A proline, the second of a consecutive pair, lies in a loop on the surface of a DUF4145 domain-containing protein from Paracoccus. Its ring offers a small, rigid, nonpolar surface, and it formed part of the site addressed by a 65-residue minibinder.

Target sequence: MSQIPIDCPHCATRNVAATICVIAPAEPTRSSVFVTCNKCKMGVTLYCISPPLPDRVLAGDSLDITREDRKKLVDLLTVIRMSPAFPAPRTILYVPEAVERAYREGEANRAEKRYLSAASNYRTALDRALKLIAPDEKGMIYAKVEKLAAQNALPPALIGLMHEIRFLGNQIHDMDDPEPADVEAGAEFSTLLLTYLFELPGRVADAAAKRAGDGPGVS

Starting binder: SKEESALKMAEKFLDKLGYSEEEKKELIDQFKQYFSIVKEFGVDLDDGIDKLKAYLQLLEDLKNN

Modelled complex:
Amino acid sequence: MSQIPIDCPHCATRNVAATICVIAPAEPTRSSVFVTCNKCKMGVTLYCISPPLPDRVLAGDSLDITREDRKKLVDLLTVIRMSPAFPAPRTILYVPEAVERAYREGEANRAEKRYLSAASNYRTALDRALKLIAPDEKGMIYAKVEKLAAQNALPPALIGLMHEIRFLGNQIHDMDDPEPADVEAGAEFSTLLLTYLFELPGRVADAAAKRAGDGPGVS
Amino acid sequence: SKEESALKMAEKFLDKLGYSEEEKKELIDQFKQYFSIVKEFGVDLDDGIDKLKAYLQLLEDLKNN
Repeated sequence: MSQIPIDCPHCATRNVAATICVIAPAEPTRSSVFVTCNKCKMGVTLYCISPPLPDRVLAGDSLDITREDRKKLVDLLTVIRMSPAFPAPRTILYVPEAVERAYREGEANRAEKRYLSAASNYRTALDRALKLIAPDEKGMIYAKVEKLAAQNALPPALIGLMHEIRFLGNQIHDMDDPEPADVEAGAEFSTLLLTYLFELPGRVADAAAKRAGDGPGVS
Repeated sequence: SKEESALKMAEKFLDKLGYSEEEKKELIDQFKQYFSIVKEFGVDLDDGIDKLKAYLQLLEDLKNN
């Protein structure tokens, strides 16, 4: 039975063998391939390109393709996209190194389902971010967040994200491992928060600098 | 270019397989379209050429069947 290596988006196992179930040509040079991960058994769709497939292959359904022909077809395919996509470690631009390092460690731990460590990393990233954006405020994360809220310095939704990340980190100190769903939500909240605090302002600044560099003052 | 060399190789291969001039021109045009798609999706040209070679071998196997 034909197999192809994938990075499985369901179980996060890299370079795992997947069994080819269906090859569905949509056009002479484009095919969809349904596979199942050999480790977790979940289905993944691969979008592939190839040299123009012969009319016999295009006219028949996938059930008309013999086992021998299916193996030869696999040799022609190049995978260009996968659905669901493999969850890449998120790269958030313009994040200060100390903050980015904590976030990156959190993403690495979450990818390997080390949820206790991941939750701790996201709280550390938040704490470091607050030290940068509220440097004169001493005290606990809660006090810094409430001061930012009282100043109307940030949208209420972002204040809410900060509290959710803070609360996730507090649960670690109290008792058992955090629930996986809560850590997954905490990861999403951390991504949104760092994007707003660092990446968006940085992208705007770059766009403004590009316009200024095109102006008359450029040497 | 590598693409031009691969197309010339493919044409000679099709000649050996006995394809007519009309059939060769049609297939070569399709191979050109394939290389355009390879470029569109950022696929390595060397990989695209290797896949074309595998395709030509498939055609030979079908003819010799």

That proline, target Pro52, and its neighbors Ser50 and Pro51 met the binder's second and third helices. The second helix extended toward target Thr29, Arg30, Ile49 and Ile80, while the third lay along target residues 72 to 78. All structures and binding changes described here were computed, and none was observed experimentally. Each variant was compared with the parent sequence, meaning the best design up to that point, and all mutations were in the binder.

## Leu58Glu

The Leu58Glu variant was predicted to bind more weakly than the parent sequence. Leu58, in the third helix, had grazed target Lys72 and Leu76. Glutamate formed a salt bridge with Lys72, but binder Asp61 lost its own bridge to that lysine. The mutation thus appeared to trade one ion pair for another while giving up a nonpolar side chain. Leucine was retained.

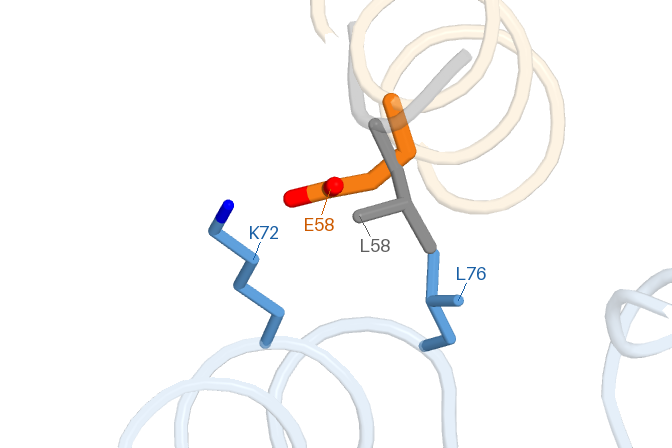
Leu58Glu beside target Lys72 and Leu76, with the old side chain gray, the new one orange and target residues blue. Each close-up shows one of several predicted models, with close polar atoms joined by dashes; the description keeps to bonds found in a majority of the models.

## Ala54Met

With Ala54Met installed, the binder was expected to be about equivalent to the parent sequence. Alanine, in the third helix, had only brushed target Leu76, and methionine merely skimmed Asp75 and Leu76. The longer side chain apparently found little to grip and was not kept.

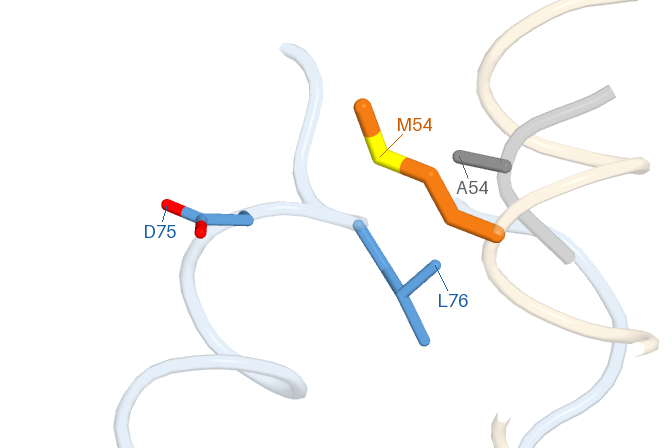
Ala54Met with target Asp75 and Leu76.

## Tyr34Val

Modeling Tyr34Val indicated severely impaired binding. The tyrosine of the second helix had rested against target Ser50 and Pro51, whereas the valine variant could not be placed reliably on the target. Aromatic rings pair well with proline, and a short, branched side chain probably could not replace that surface. Tyrosine stayed.

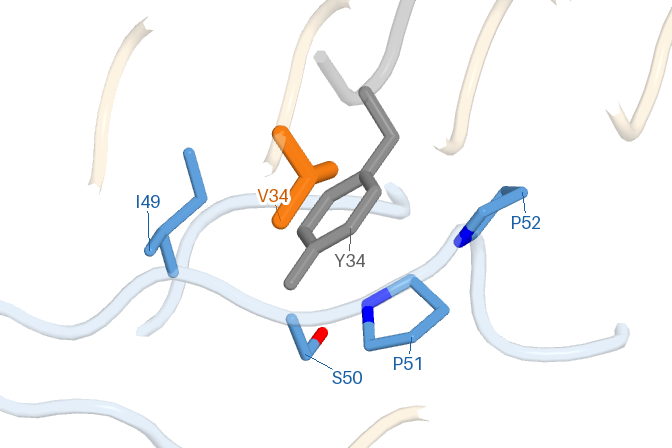
Tyr34Val with target Ile49, Ser50, Pro51 and Pro52.

## Asp61Glu

Asp61Glu gave a binder predicted to bind about as strongly as the parent sequence. Glutamate preserved the third helix's salt bridge to target Lys72 and added packing against it, but also approached the negatively charged target Asp69. These effects may have canceled, and aspartate was retained.

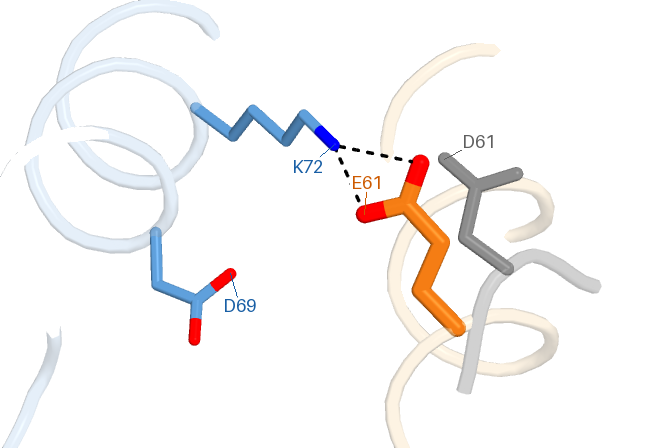
Asp61Glu with target Asp69 and Lys72.

## Tyr34Phe/Ser36Asp

Carrying Tyr34Phe/Ser36Asp, the binder was computed to be inferior to the parent sequence. Phenylalanine kept the contacts with target Ser50 and Pro51, and position 36, also in the second helix, had no persistent target partner as either residue. The contacts did not explain the decline, which could have come from the missing hydroxyl, the added charge or both. Neither mutation was kept.

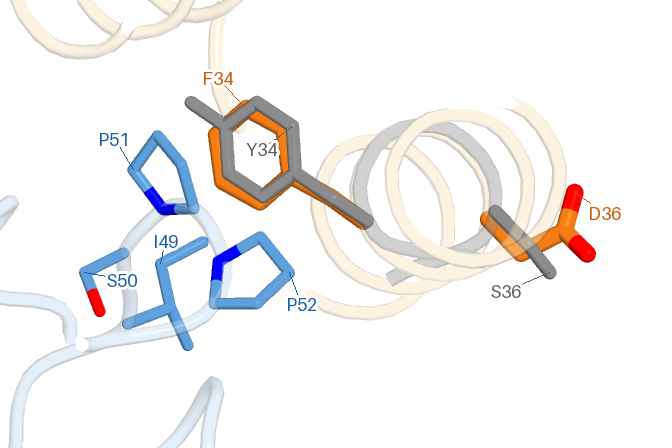
Tyr34Phe/Ser36Asp, shown with target Ile49, Ser50, Pro51 and Pro52.

## Gln30Ser

In the model, Gln30Ser left binding essentially unaffected. Glutamine and serine both lay against target Pro52 from the second helix, suggesting that this contact did not need glutamine's length or its amide. Glutamine remained in the parent sequence.

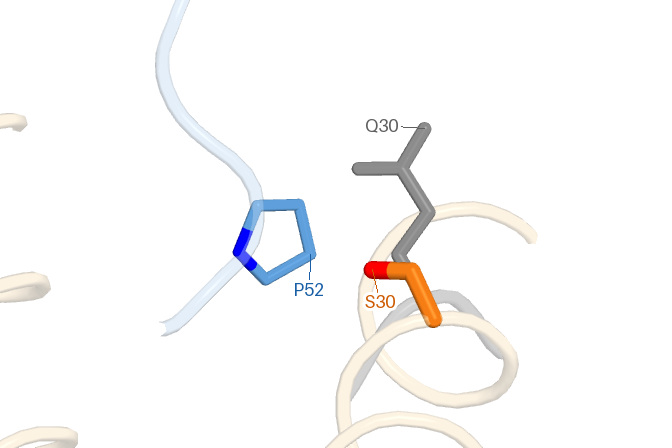
Gln30Ser beside target Pro52.

## Phe41Glu

The Phe41Glu variant was predicted to bind more strongly than the parent sequence. Phenylalanine, late in the second helix, had leaned on target Arg30, Ile49 and Ile80. Glutamate gave up Ile49, kept Ile80 and formed a salt bridge with Arg30. Pairing with the arginine's charge was probably worth more than covering it with a ring. This variant became the parent sequence.

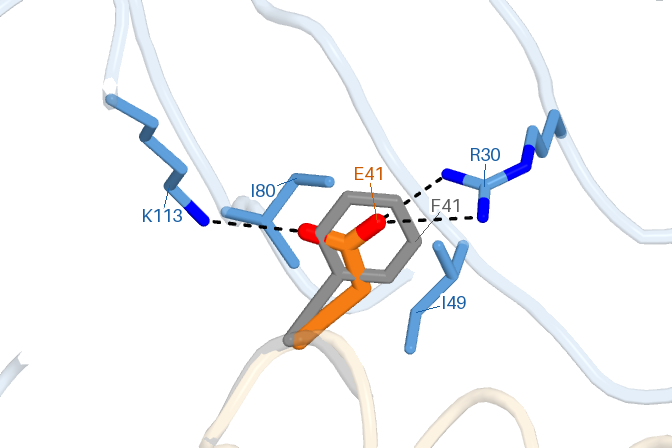
Phe41Glu, with the old binder laid onto the new pose, near target Arg30, Ile49, Ile80 and Lys113.

## Tyr34Ala/Ala54Ile

With Tyr34Ala/Ala54Ile in place, the binder was expected to be far inferior, and no dependable binding arrangement emerged. Alanine removed the ring that had covered target Ser50 and Pro51, while isoleucine added bulk near Asp75 and Leu76. Loss of the ring was a plausible cause, given Tyr34Val, although the isoleucine could not be excluded. Both mutations were discarded.

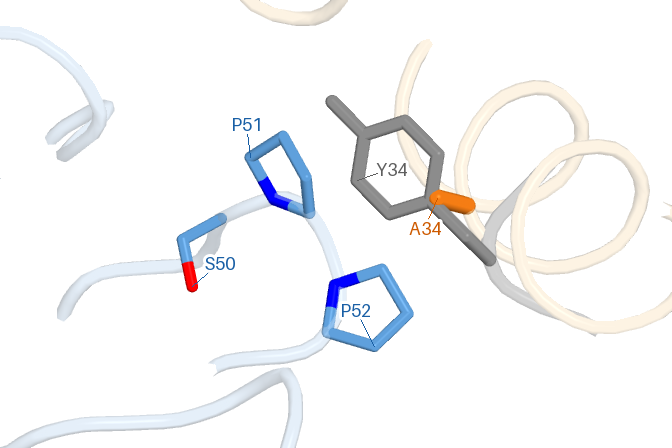
Tyr34Ala with target Ser50, Pro51 and Pro52.

## Lys51Tyr/Ala54Phe

Modeled together, Lys51Tyr/Ala54Phe appeared to impair binding greatly. Binder Lys51, in the third helix, had lain against target Pro51 and Leu76 and hydrogen-bonded to the backbone of Asp75 and Leu77. With aromatic rings at this position and one turn away, the binder's placement became uncertain. Lost hydrogen bonds or crowding could have been responsible, and the pair was dropped.

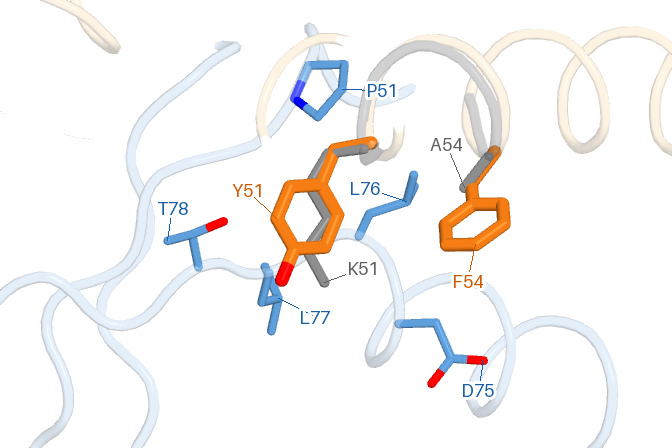
Lys51Tyr/Ala54Phe with target Pro51 and Asp75 through Thr78.

## Lys51Tyr/Tyr55His

The Lys51Tyr/Tyr55His variant was predicted to bind far more weakly than the parent sequence, and its position on the target was unresolved. Besides replacing the lysine, it put a smaller, more polar ring in place of Tyr55, which had contacted target Pro51, Pro52 and Leu76 and hydrogen-bonded to the Pro52 backbone. The separate effects could not be distinguished, and neither mutation was adopted.

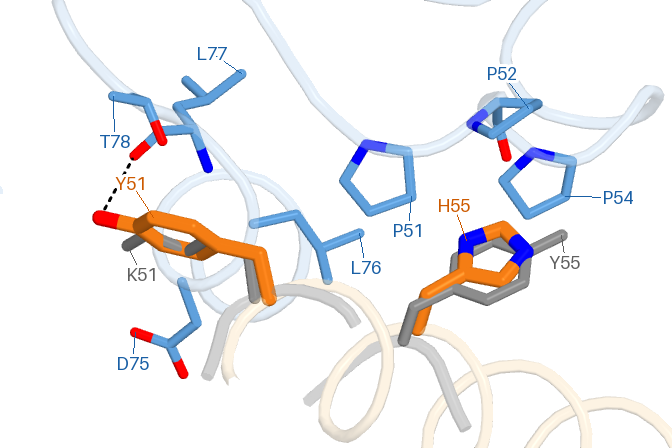
Lys51Tyr/Tyr55His with target Pro51, Pro52, Pro54 and Asp75 through Thr78.

## Lys51Glu

Once Lys51Glu was introduced, the binder was computed to be much inferior. Glutamate still lay against target Pro51 and Leu76, but the hydrogen bonds to the Asp75 and Leu77 backbone disappeared. A lysine ammonium group can donate to backbone carbonyls, whereas a carboxylate cannot and is repelled by them. Packing alone therefore seemed insufficient, and lysine stayed.

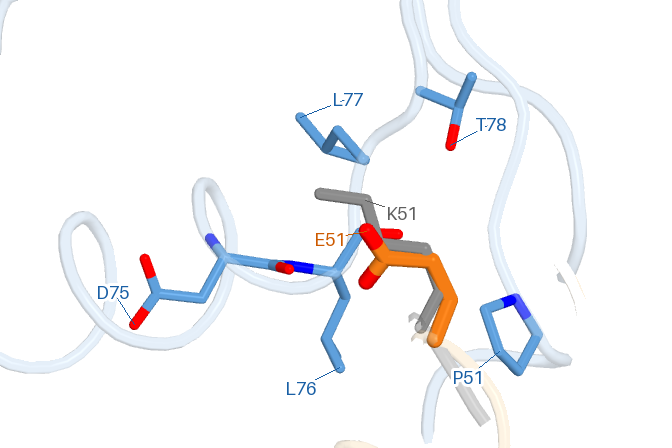
Lys51Glu with target Pro51 and Asp75 through Thr78.

## Tyr55Phe

When Tyr55Phe was modeled, binding appeared largely unchanged. Phenylalanine lost the hydrogen bond to the target Pro52 backbone but kept the contacts with Pro51, Pro52 and Leu76, and also reached Pro54. The ring thus seemed to matter more than its hydroxyl. The parent sequence kept tyrosine.

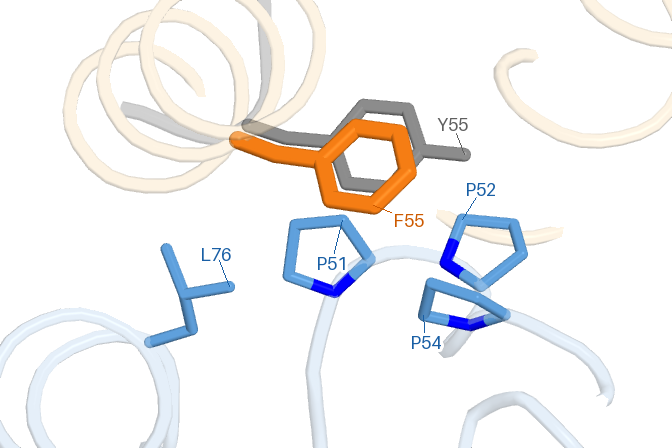
Tyr55Phe with target Pro51, Pro52, Pro54 and Leu76.

## Glu40Lys/Glu41Ser

The Glu40Lys/Glu41Ser variant had weaker predicted binding than the parent sequence. Serine still touched target Ile80 but lost the salt bridge to Arg30, and lysine did not maintain Glu40's marginal contact with that arginine. Binder Ile37 also lost contact with target Thr29. Removing negative charge beside Arg30 was a likely explanation, though the cost could not be divided between the mutations. Both glutamates were retained.

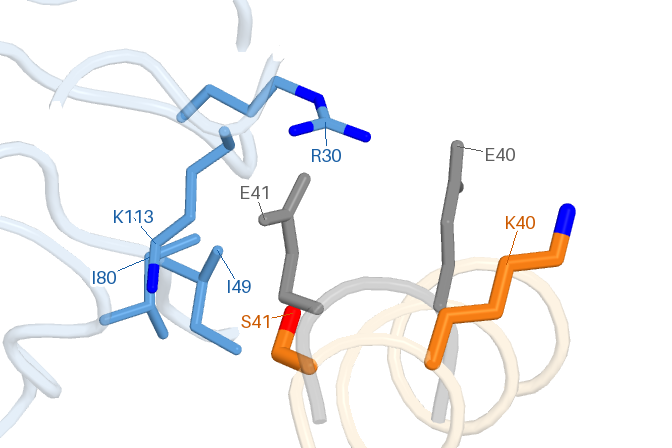
Glu40Lys/Glu41Ser with target Arg30, Ile49, Ile80 and Lys113.

## Val43Thr/Asp61Gln

With Val43Thr/Asp61Gln installed, the binder was expected to be roughly equivalent. Threonine, in the loop between the second and third helices, met target Thr78 as valine had. Glutamine replaced the salt bridge to target Lys72 with a hydrogen bond and packing. Elsewhere, binder Lys51 gained packing against target Leu77 but lost its bond to the Asp75 backbone, and binder Ile37 parted from target Thr29. The pair was tolerated but not carried forward.

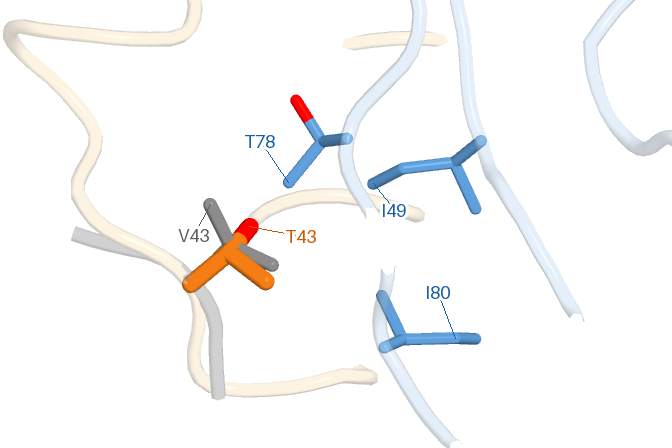
Val43Thr with target Ile49, Thr78 and Ile80.

## Lys51Tyr

Modeled alone, Lys51Tyr appeared to impair binding severely, leaving no trustworthy placement of the binder. This mutation was therefore enough to account for the losses in both double variants that contained it. Like glutamate, tyrosine presumably could not reproduce the lysine's bonding to the backbone of target Asp75 and Leu77. Lysine was again retained.

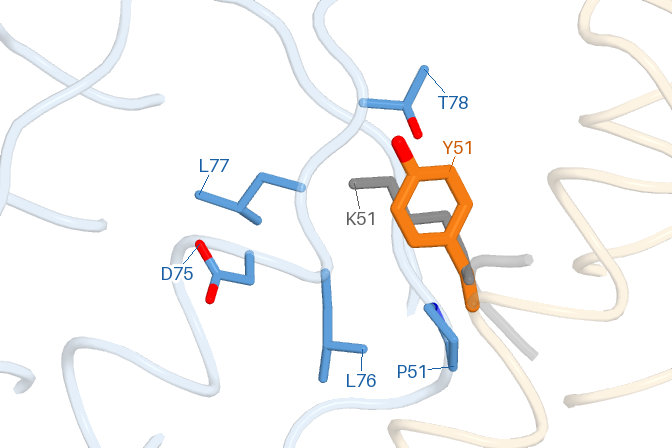
Lys51Tyr with target Pro51 and Asp75 through Thr78.

## Gln30Tyr/Ile37Asn

The Gln30Tyr/Ile37Asn variant was predicted to bind more strongly than the parent sequence. Tyrosine kept the contact with target Pro52 and extended to Pro28. Where isoleucine in the second helix had simply rested on target Thr29 and Ile49, asparagine hydrogen-bonded to Thr29 and Arg30 while lying against Arg30 and Ile49. Binder Gln33 also gained a hydrogen bond to Thr29, and binder Glu40 a salt bridge to Arg30. Wider proline coverage and the polar network may both have helped, but neither mutation was tested alone. This variant became the parent sequence.

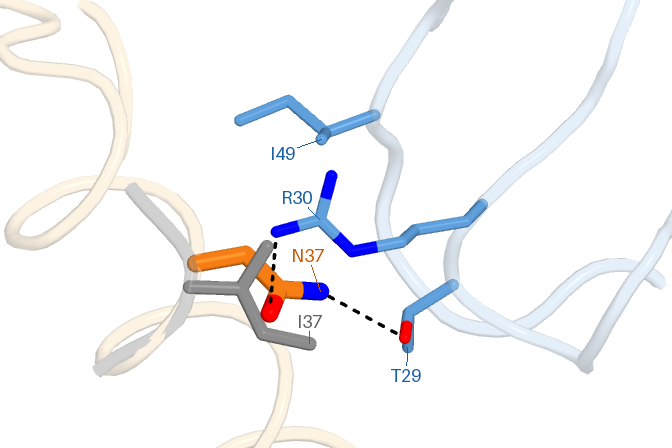
Ile37Asn with target Thr29, Arg30 and Ile49.

## Phe31Ala

Bearing Phe31Ala, the binder was computed to be about equivalent to the parent sequence. Phenylalanine in the second helix had touched target Pro52, while alanine made no lasting target contact. Binder Tyr30 and Tyr55, which also covered that proline in the parent sequence, may have made this ring redundant. Phenylalanine was left in place.

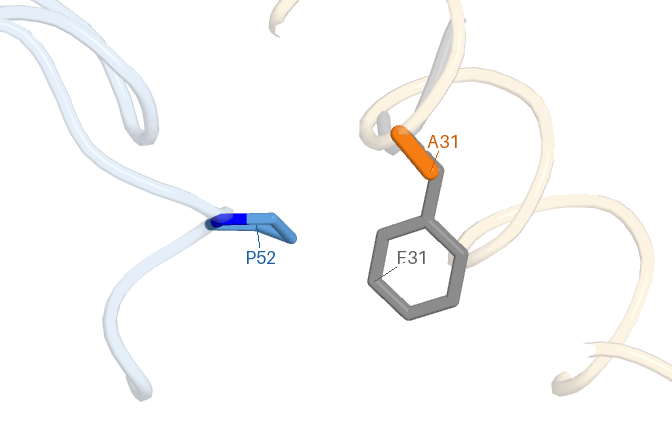
Phe31Ala beside target Pro52.

## What the predictions favored

The best design overall carried Gln30Tyr/Ile37Asn/Phe41Glu. It was predicted to bind far better than the starting binder, and its interface was modeled with confidence.

Final binder: SKEESALKMAEKFLDKLGYSEEEKKELIDYFKQYFSNVKEEGVDLDDGIDKLKAYLQLLEDLKNN

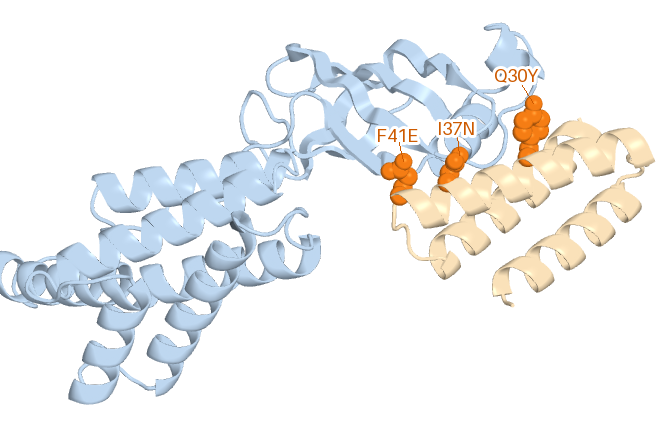
The whole final complex, with the target pale blue, the binder pale orange and side chains that differ from the start as orange spheres.

The predictions favored lysine at binder position 51, bonding to the backbone of target Asp75 and Leu77, and aromatic rings against the target's proline loop: tyrosine at 34, and tyrosine or phenylalanine at 55. Around target Thr29 and Arg30 they favored polar partners, notably glutamate at 41, supported by glutamate at 40. Asparagine at 37 was favored in combination with tyrosine at 30, which spanned target Pro28 and Pro52.

Near target Lys72, the model preferred leucine at binder position 58 and accepted an acidic or amide side chain at 61. Position 31 tolerated alanine, and methionine at 54 brought no predicted gain. The changes to avoid, by these predictions, were glutamate or tyrosine in place of Lys51, a small side chain at 34, glutamate at 58 competing for Lys72, and removal of the negative charge facing target Arg30.